Target, an ester cyclase from Actinomycetota: MAEHQNKAVARRAWEIFASGDLDALDDVVAPGAAFHDTQDPFGSQRGPEHMRNLIQMYRNAFSNMRFDVKLQISEGDYVCTLLEAQGDNTGELMGRPATGRHSRIQITQTDRIVDGKIEESWVTWDTLGMLQQLGLVPTGPQAAHT

Starting design, a 72-residue minibinder: SLTEEEKKEVKKLFKEIEKLVEKLIPKYMDSFTEEGFEFLKAYSFYRYFLKNGGATPKDAEEILERLKKLAQ

Structure prediction before any mutation:
């Protein structure tokens, strides 16, 4: 029972990301929640405010965003969600102008959920793949040695 | 919402951030190193708040601290 509810909370957070209904994040993210992502440009911000800023930054950079959940596994308070993220780079990203290119990558996020709210998350996403697809970093060994 | 004192503090901090950003861009913007990506993380955050507003003094202090480490 609680594990099914926790999967729904995790999925709801991604639905909020997709819709941009960011005020709804207070329903699924705890005020002191911690987010662990070494690629997170917002650093140590916490809680729903952190999530709102992060989501809005990526929604500014990408249009037509989709998150297709492929698998959810849960044990105790933890939910792991495997999904595919897609979008068109129509805005600034990492200080660079829009490329107009499409990106499609995998994301895995593990959420610890207590009393129906995310208290802690770990995300791993294919940052290099995204940047390569957008032409924002070198691809392959030949590009790295020019 | 921010107080007038907090708004003044954010403005002051963002002026310091701007100076560091201008100094660090030539070094890190296209470096493709670990430090280069640490710069881009802080720079993205700074750019976001410049465009959208809403930074608190804590947000500005976090950005500034990250940039100061890179400038050392």
């Amino acid at each position: 029972m609680a594990e099914h509810q926790n999967k729904a909370v995790a999925r709801r957070a991604w639905e909020i990301f997709a819709s941009g209904d960011l005020d709804a994040l207070d329903d699924v993210v705890a005020p002191g929640a911690a987010f662990h992502d070494t690629q997170d440009p917002f650093g140590s911000q916490r809680g729903p405010e952190h999530m709102r800023n992060l989501i809005q930054m990526y929604r500014n950079a990408f249009s037509n965003m989709r998150f297709d959940v492929k698998l959810q596994i849960s044990e105790g308070d933890y939910v792991c969600t495997l999904l595919e993220a897609q979008g068109d780079n129509t805005g600034e990203l990492m200080g660079r102008p829009a490329t107009g290119r499409h990106s499609r990558i995998q994301i895995t996020q593990t959420d610890r959920i207590v009393d129906g709210k995310i208290e802690e998350s770990w995300v791993t996403w294919d940052t290099l793949g995204m940047l390569q697809q957008l032409g924002l970093v070198p691809t392959g060994p030949q590009a790295a040695h020019t | 919402s921010l107080t007038e004192e907090e708004k003044k503090e954010v403005k002051k901090l963002f002026k310091e951030i701007e100076k560091l950003v201008e100094k660090l861009i030539p070094k890190y913007m296209d470096s493709f190193t670990e430090e280069g990506f640490e710069f881009l993380k802080a720079y993205s955050f700074y750019r976001y708040f410049l465009k959208n507003g809403g930074a608190t003094p804590k947000d500005a202090e976090e950005i500034l601290e990250r940039l100061k480490k890179l400038a050392q």

The site consisted largely of target loops, including the stretches from Thr38 to Gln45 and from Glu92 to Arg96, together with a helix bearing Asn53, Gln56, Met57 and Asn60. The binder met it mainly through its second helix, with further contacts from the preceding loop and the third helix. All structures were generated by a model, and their effects on binding were predicted rather than measured. Each mutant was built on the running best, initially the starting design, and compared with it.

## Mutant 1: Met29→Leu

If Met29→Leu were made, the model indicated, binding would probably be compromised. Met29, in the binder's loop, had rested against target Gly95 and Arg96 and hydrogen-bonded to Arg96 through its backbone. Leucine kept that bond but lost the packing, perhaps because a shorter, branched side chain could not follow the target loop as flexible methionine did. Elsewhere, binder Phe45 and Ile63 gained contacts, while Tyr48 and Asp59 lost hydrogen bonds. The starting design remained the running best.

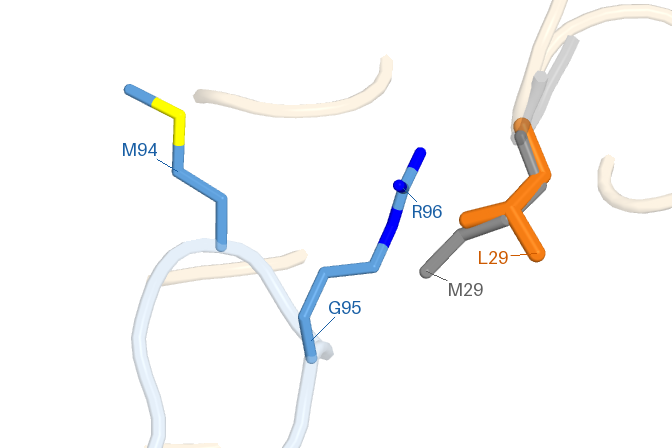
Met29→Leu beside target Met94, Gly95 and Arg96, with the old side chain in gray, the new one in orange and target residues in blue. Throughout, dashed lines are the polar contacts of just the one model drawn; the text counts only contacts that most of the models share.

## Mutant 2: Leu40→Phe + Lys41→Ile

For binding to the target, Leu40→Phe + Lys41→Ile was predicted to be very harmful. In the binder's second helix, Leu40 had grazed target Met94, while Lys41 had lain along target Gln39 and Pro41 and hydrogen-bonded to the backbone of Thr38. Isoleucine has no side-chain donor for such a bond. However, the mutant could not be placed reliably on the target, so its contacts were unknown and the blame could not be divided. Neither swap was kept.

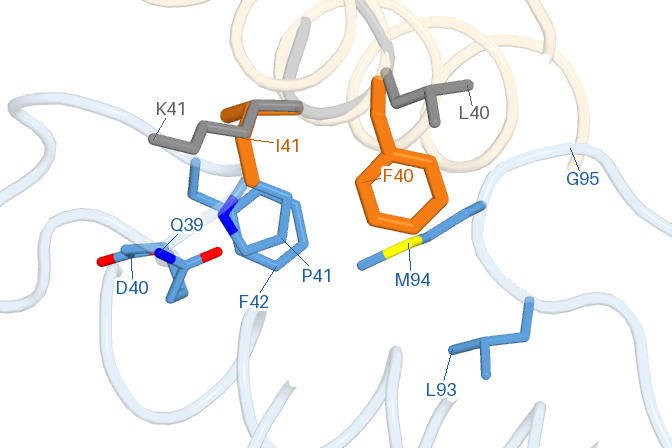
Leu40→Phe + Lys41→Ile, laid onto the earlier design's pose, near target Gln39, Pro41 and Met94.

## Mutant 3: Ile25→Lys + Phe49→Tyr

The predicted effect of Ile25→Lys + Phe49→Tyr on binding was positive. Position 25, in the binder's first helix, made no consistent target contact with either residue. In the second helix, Phe49 had leaned on target Asn53, whereas tyrosine met target Phe42 and hydrogen-bonded to Gln45 and Asn53. Binder Ser44 also gained contact with target Pro41.

A ring tipped with a hydroxyl suits a patch where aromatic and amide side chains lie together. That made Tyr49 the likelier source of the gain, although the swaps were not tested separately. Both were carried forward in the new running best.

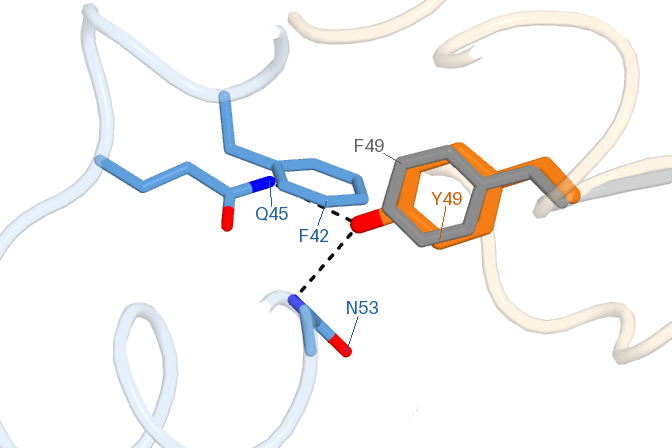
Phe49→Tyr among target Phe42, Gln45 and Asn53.

## Mutant 4: Arg47→Gln + Arg66→Asp

If Arg47→Gln + Arg66→Asp were made, binding would probably be severely compromised. Arg47, in the binder's second helix, had formed a salt bridge with target Glu92, and Arg66, in the third, had hydrogen-bonded to the backbone of target Pro41. Neutral glutamine cannot form a salt bridge, and aspartate cannot normally donate to a backbone carbonyl. Either loss could have mattered, but the model found no trustworthy arrangement of the complex to inspect. Both arginines stayed.

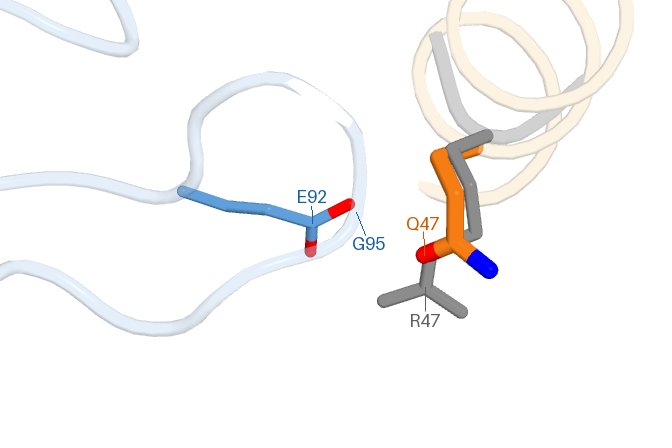
Arg47→Gln, laid onto the earlier design's pose, near target Glu92 and Gly95.

## Mutant 5: Met29→Leu

For binding to the target, Met29→Leu, now on the background containing Lys25 and Tyr49, was computed to be very harmful. This time leucine still touched target Arg96, but lost both the backbone hydrogen bond to it and the contact with Gly95. Binder Tyr49 and Asn52 lost their bonds to target Asn53 and Asn60, and binder Ser44 left target Pro41. Both leucine mutants had given up Gly95, suggesting that methionine's reach helped seat the binder against this loop. Met29 was retained.

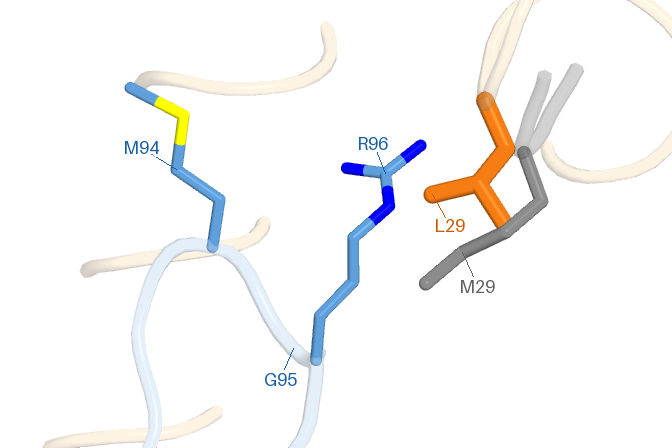
Met29→Leu next to target Met94, Gly95 and Arg96.

## Mutant 6: Phe37→Ile

The modelled effect of Phe37→Ile on binding was strongly negative. Phe37, in the binder's second helix, had made a hydrophobic contact with target Leu131. Isoleucine only brushed Leu131 and Thr127, and the binder shifted on the target. Binder Lys41 lost its bond to the Thr38 backbone and bonded to target Gln39 instead, while binder Leu40 and Ser44 engaged target Met94. The ring had apparently supplied a reach that the smaller side chain lacked. The swap was discarded.

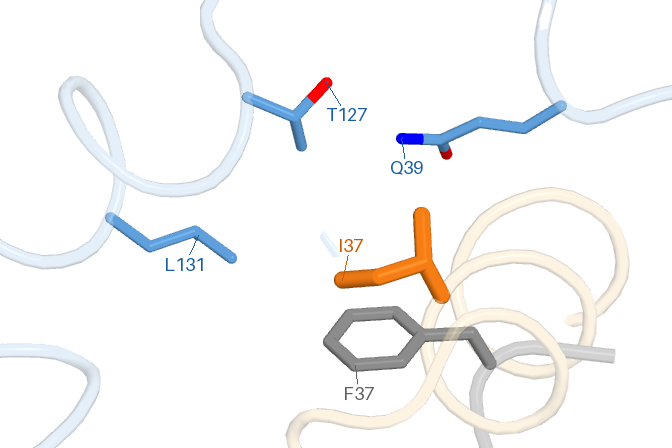
Phe37→Ile near target Gln39, Thr127 and Leu131.

## Mutant 7: Phe45→Arg

If Phe45→Arg were made, binding would probably be improved. Phe45, in the binder's second helix, had lain against target Pro41 and Phe42, and arginine kept both contacts. Its long stem and flat guanidinium group can cover rings while tolerating water, which may have suited this spot.

Elsewhere, binder Leu40 settled against target Met94 and binder Arg47 added packing with Glu92. Against that, the Ser44 contact with target Pro41, the Tyr49 bond to Asn53 and the Lys51 salt bridge to Glu92 disappeared. This mixed exchange did not clearly explain the gain. The mutant became the running best.

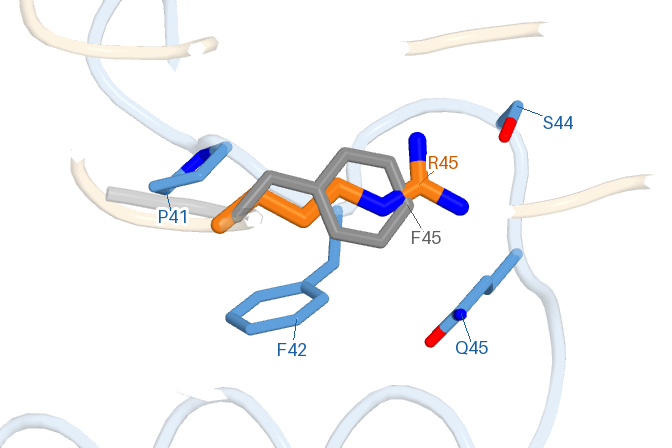
Phe45→Arg beside target Pro41, Phe42, Ser44 and Gln45.

## Mutant 8: Lys23→Glu

For binding to the target, Lys23→Glu was predicted to be inconsequential. Neither side chain at this position in the binder's first helix had a lasting contact with the target, which probably explained why reversing the charge mattered so little. Binder Arg47 lost its packing against target Glu92, though not its salt bridge, so that packing seemed dispensable. The running best was unchanged.

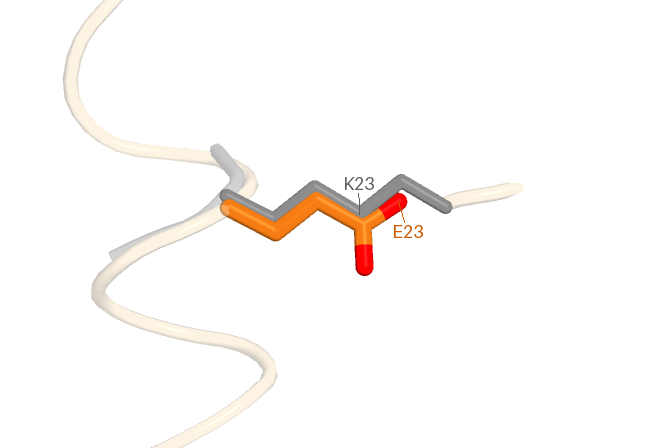
Lys23→Glu, with no target residue close enough to be drawn.

## Mutant 9: Ser44→Phe + Tyr49→Val

The computed effect of Ser44→Phe + Tyr49→Val on binding was strongly negative. Binder Ser44 had sat in light contact with target Pro41, Met57 and Met94, where a bulky ring might have been crowded. Binder Tyr49 had touched target Phe42 and bonded to Gln45, and valine offered neither its ring nor its hydroxyl. With no dependable model of the bound mutant, both explanations remained conjecture. Neither swap was adopted.

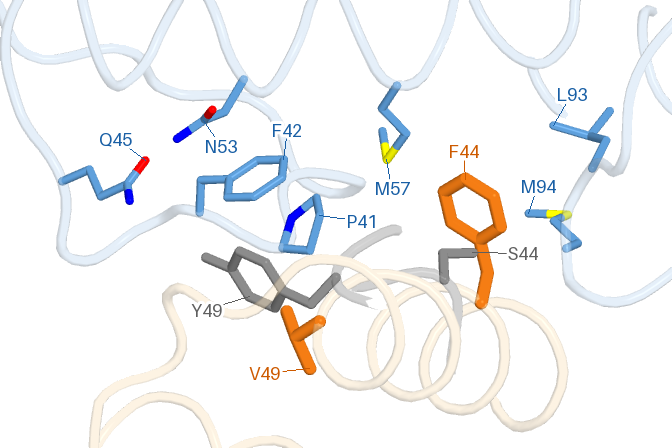
Ser44→Phe + Tyr49→Val near target Pro41, Phe42, Gln45, Met57 and Met94.

## Mutant 10: Leu40→Phe

If Leu40→Phe were made alone, binding would probably be compromised. Binder Leu40 had nestled against target Met94, whereas phenylalanine only skimmed Met94 and Arg96. The larger side chain thus made the poorer contact, perhaps because a rigid, flat ring fitted the methionine less well. Leu40 stayed.

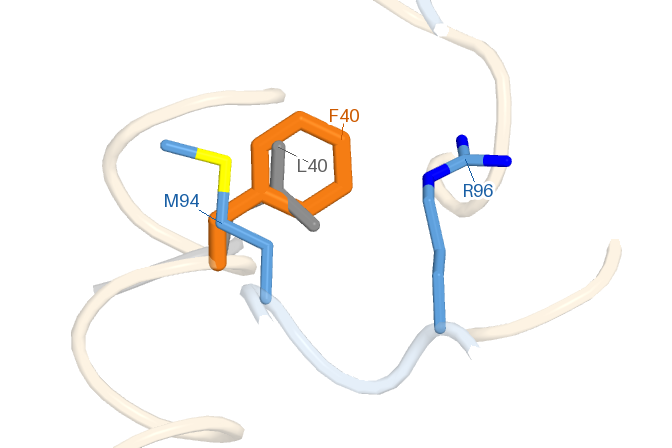
Leu40→Phe beside target Met94 and Arg96.

## Mutant 11: Lys41→Phe

For binding to the target, Lys41→Phe was predicted to be harmful. Phenylalanine preserved the binder lysine's contacts with target Gln39 and Pro41 and even reached Met94, but it could not hydrogen-bond to the Thr38 backbone. Extra nonpolar contact apparently did not repay the loss of the amino group. The running best kept its lysine.

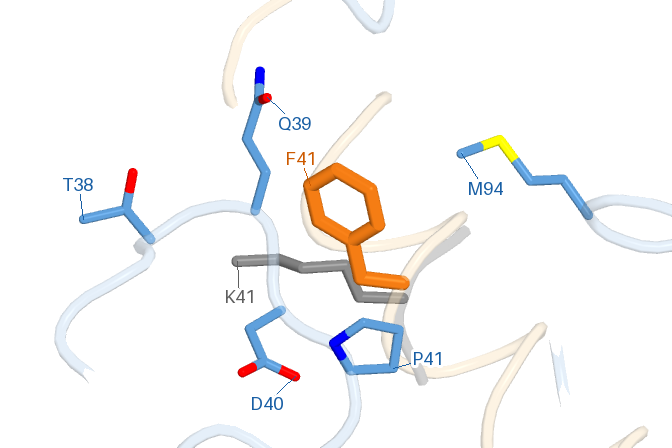
Lys41→Phe among target Thr38, Gln39, Pro41 and Met94.

## Mutant 12: Lys41→Glu

The predicted effect of Lys41→Glu on binding was strongly negative. Glutamate still lay against target Gln39 and found a hydrogen bond to the Asp40 backbone, but lost the Thr38 bond and the Pro41 contact. A new bond from binder Arg45 to the Pro41 backbone did not compensate. A carboxylate cannot replace lysine as a donor, and negative charge near target Asp40 may have added to the penalty. The swap was not kept.

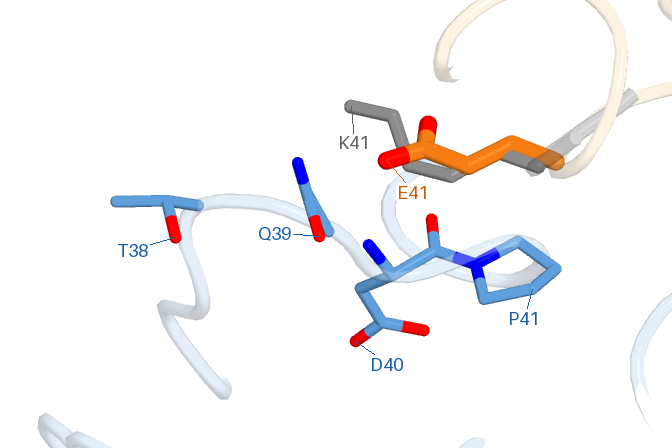
Lys41→Glu beside target Thr38, Gln39, Asp40 and Pro41.

## Mutant 13: Phe32→Ala + Lys41→Gln

If Phe32→Ala + Lys41→Gln were made, binding would probably be badly compromised. Phe32, in the binder's loop, had covered target Val137 and Pro138. Alanine gave up that hydrophobic patch and made only a backbone hydrogen bond to target Thr146. Glutamine stayed against target Gln39 and Pro41 but, being shorter than lysine and uncharged, did not reproduce the Thr38 bond. Binder Arg66 bonded to the Pro41 backbone, while binder Asp59 came close to the like-charged target Glu49. Each swap removed a plausible anchor, and their shares could not be separated. Both were dropped.

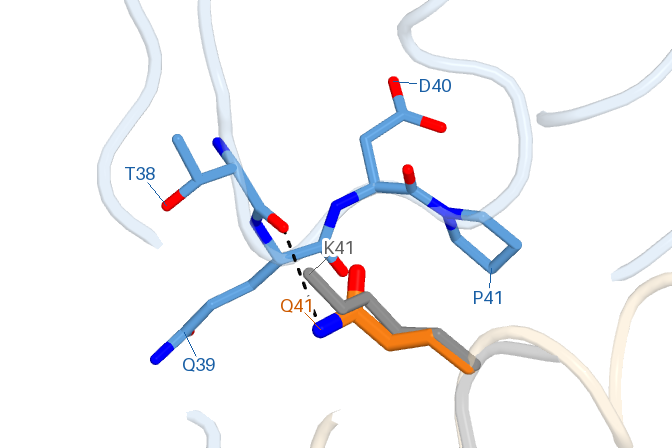
Lys41→Gln beside target Thr38, Gln39, Asp40 and Pro41.

## Mutant 14: Tyr48→Leu

For binding to the target, Tyr48→Leu was computed to be harmful. Tyr48, in the binder's second helix, had fitted among target Phe42, Asn53, Gln56 and Met57 and hydrogen-bonded to Asn53. Leucine touched the same residues but could not make the bond. Binder Asn52 gained contact with target Gln56, while binder Tyr49 lost target Phe42. This partly polar pocket seemed to favor a ring with a hydroxyl over plain hydrocarbon, and Tyr48 was retained.

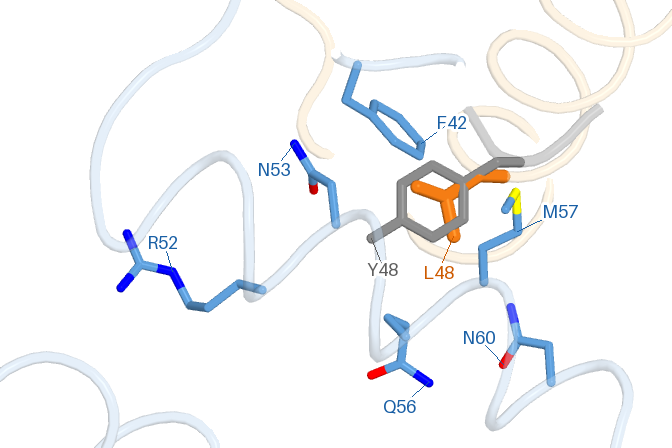
Tyr48→Leu among target Phe42, Asn53, Gln56 and Met57.

## Mutant 15: Phe37→Ile + Tyr48→Leu

The modelled effect of Phe37→Ile + Tyr48→Leu on binding was strongly negative. Binder Ile37 lost target Leu131 and only grazed Gln39. Binder Leu48 again filled the pocket without bonding to target Asn53, and Tyr49 again lost target Phe42. Each swap had been predicted to weaken binding alone, and neither rescued the other. The running best stood.

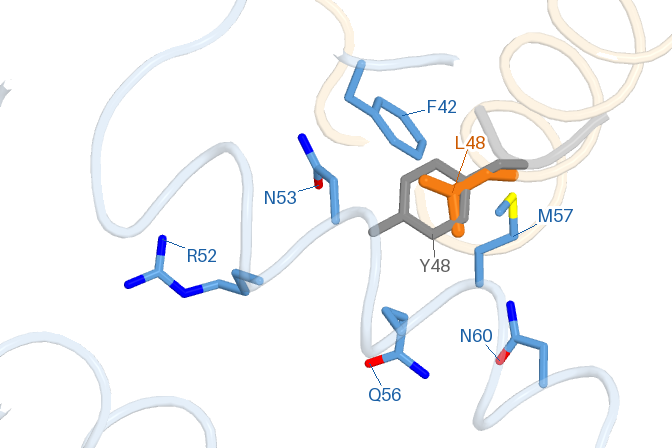
Tyr48→Leu, from the double mutant, near target Phe42, Asn53, Gln56 and Met57.

## Mutant 16: Phe37→Leu

If Phe37→Leu were made, binding would probably be compromised. Leucine at binder position 37 lost the ring's contact with target Leu131 and had only a glancing one with Gln39. The predicted penalty was milder than isoleucine's, though on a different background. Since neither aliphatic residue engaged Leu131 properly, hydrophobicity alone seemed insufficient here. Phe37 stayed.

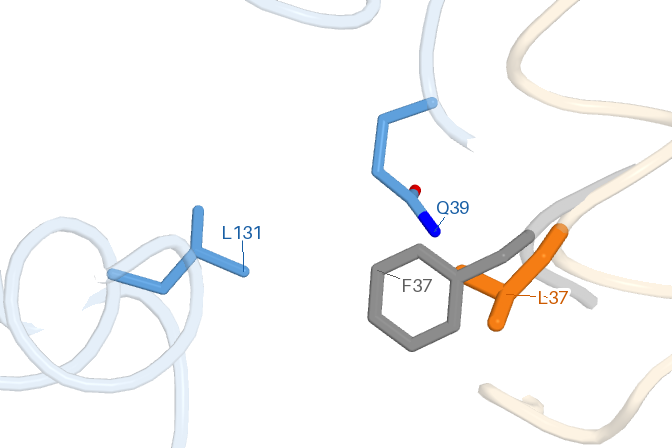
Phe37→Leu near target Gln39 and Leu131.

## Mutant 17: Lys41→Leu

For binding to the target, Lys41→Leu was predicted to be harmful. Leucine imitated the lysine's stem against target Gln39 and Pro41 but left the Thr38 backbone without its partner. Binder Phe37 also lost target Leu131, and binder Asp59 approached target Glu49. No replacement at position 41 had shown the Thr38 bond, which pointed to lysine's charged tip as the missing feature. The swap was discarded.

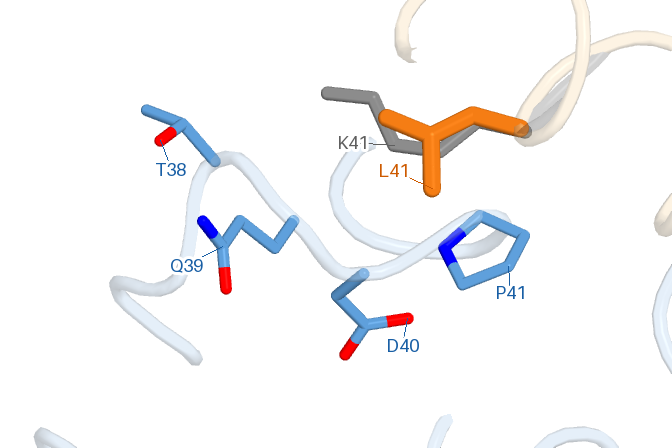
Lys41→Leu beside target Thr38, Gln39, Asp40 and Pro41.

## Mutant 18: Arg45→Thr + Arg47→Tyr

The computed effect of Arg45→Thr + Arg47→Tyr on binding was strongly negative. Binder Thr45 kept contact with target Phe42 but exchanged packing against Pro41 for a hydrogen bond to its backbone, to which binder Arg66 also bonded. Binder Tyr47 still lay against target Glu92, with a hydrogen bond replacing the salt bridge. Binder Met29 lost its packing against target Gly95 and Arg96. The new bonds apparently did not make up for the lost charge pairing and packing, although neither swap was isolated. Neither was kept.

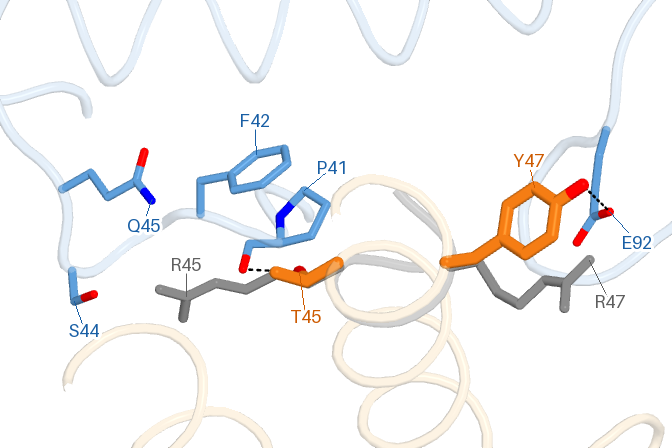
Arg45→Thr + Arg47→Tyr near target Pro41, Phe42 and Glu92.

## The overall best design

Mutant 7 was the overall best, carrying Ile25→Lys + Phe45→Arg + Phe49→Tyr. It was predicted to bind far better than the starting design, and its interface was modelled with confidence.

Final sequence: SLTEEEKKEVKKLFKEIEKLVEKLKPKYMDSFTEEGFEFLKAYSRYRYYLKNGGATPKDAEEILERLKKLAQ

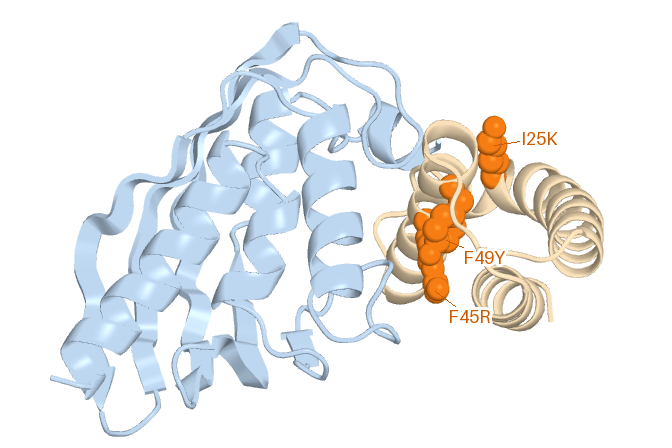
The whole final complex, with the target in pale blue, the binder in pale orange and the side chains that differ from the start as orange spheres.

## What the target wanted from a binder

The predictions favored a second helix that combined packing with well-placed polar groups. Binder position 41 called for lysine, lying along target Gln39 and Pro41 and bonding to the Thr38 backbone. Position 48 favored tyrosine, which both filled its pocket and bonded to target Asn53. Arginine was preferred to phenylalanine at position 45, over target Pro41 and Phe42. Tyrosine at 49, reaching target Phe42 and Gln45, and arginine at 47, paired with target Glu92, also looked valuable, although that evidence came from double swaps.

The nonpolar contacts depended on shape. The predictions favored binder Met29 against target Gly95 and Arg96, Phe37 against Leu131, and Leu40 against Met94, with less direct support for Phe32 over Val137 and Pro138. They argued against leucine at 29 or 48, smaller aliphatic residues at 37, phenylalanine at 40, and hydrophobic or especially acidic residues at 41. Away from the interface, position 23 tolerated a charge reversal. Within it, a new contact rarely made up, in these predictions, for losing a well-fitted side chain or the polar bond it carried.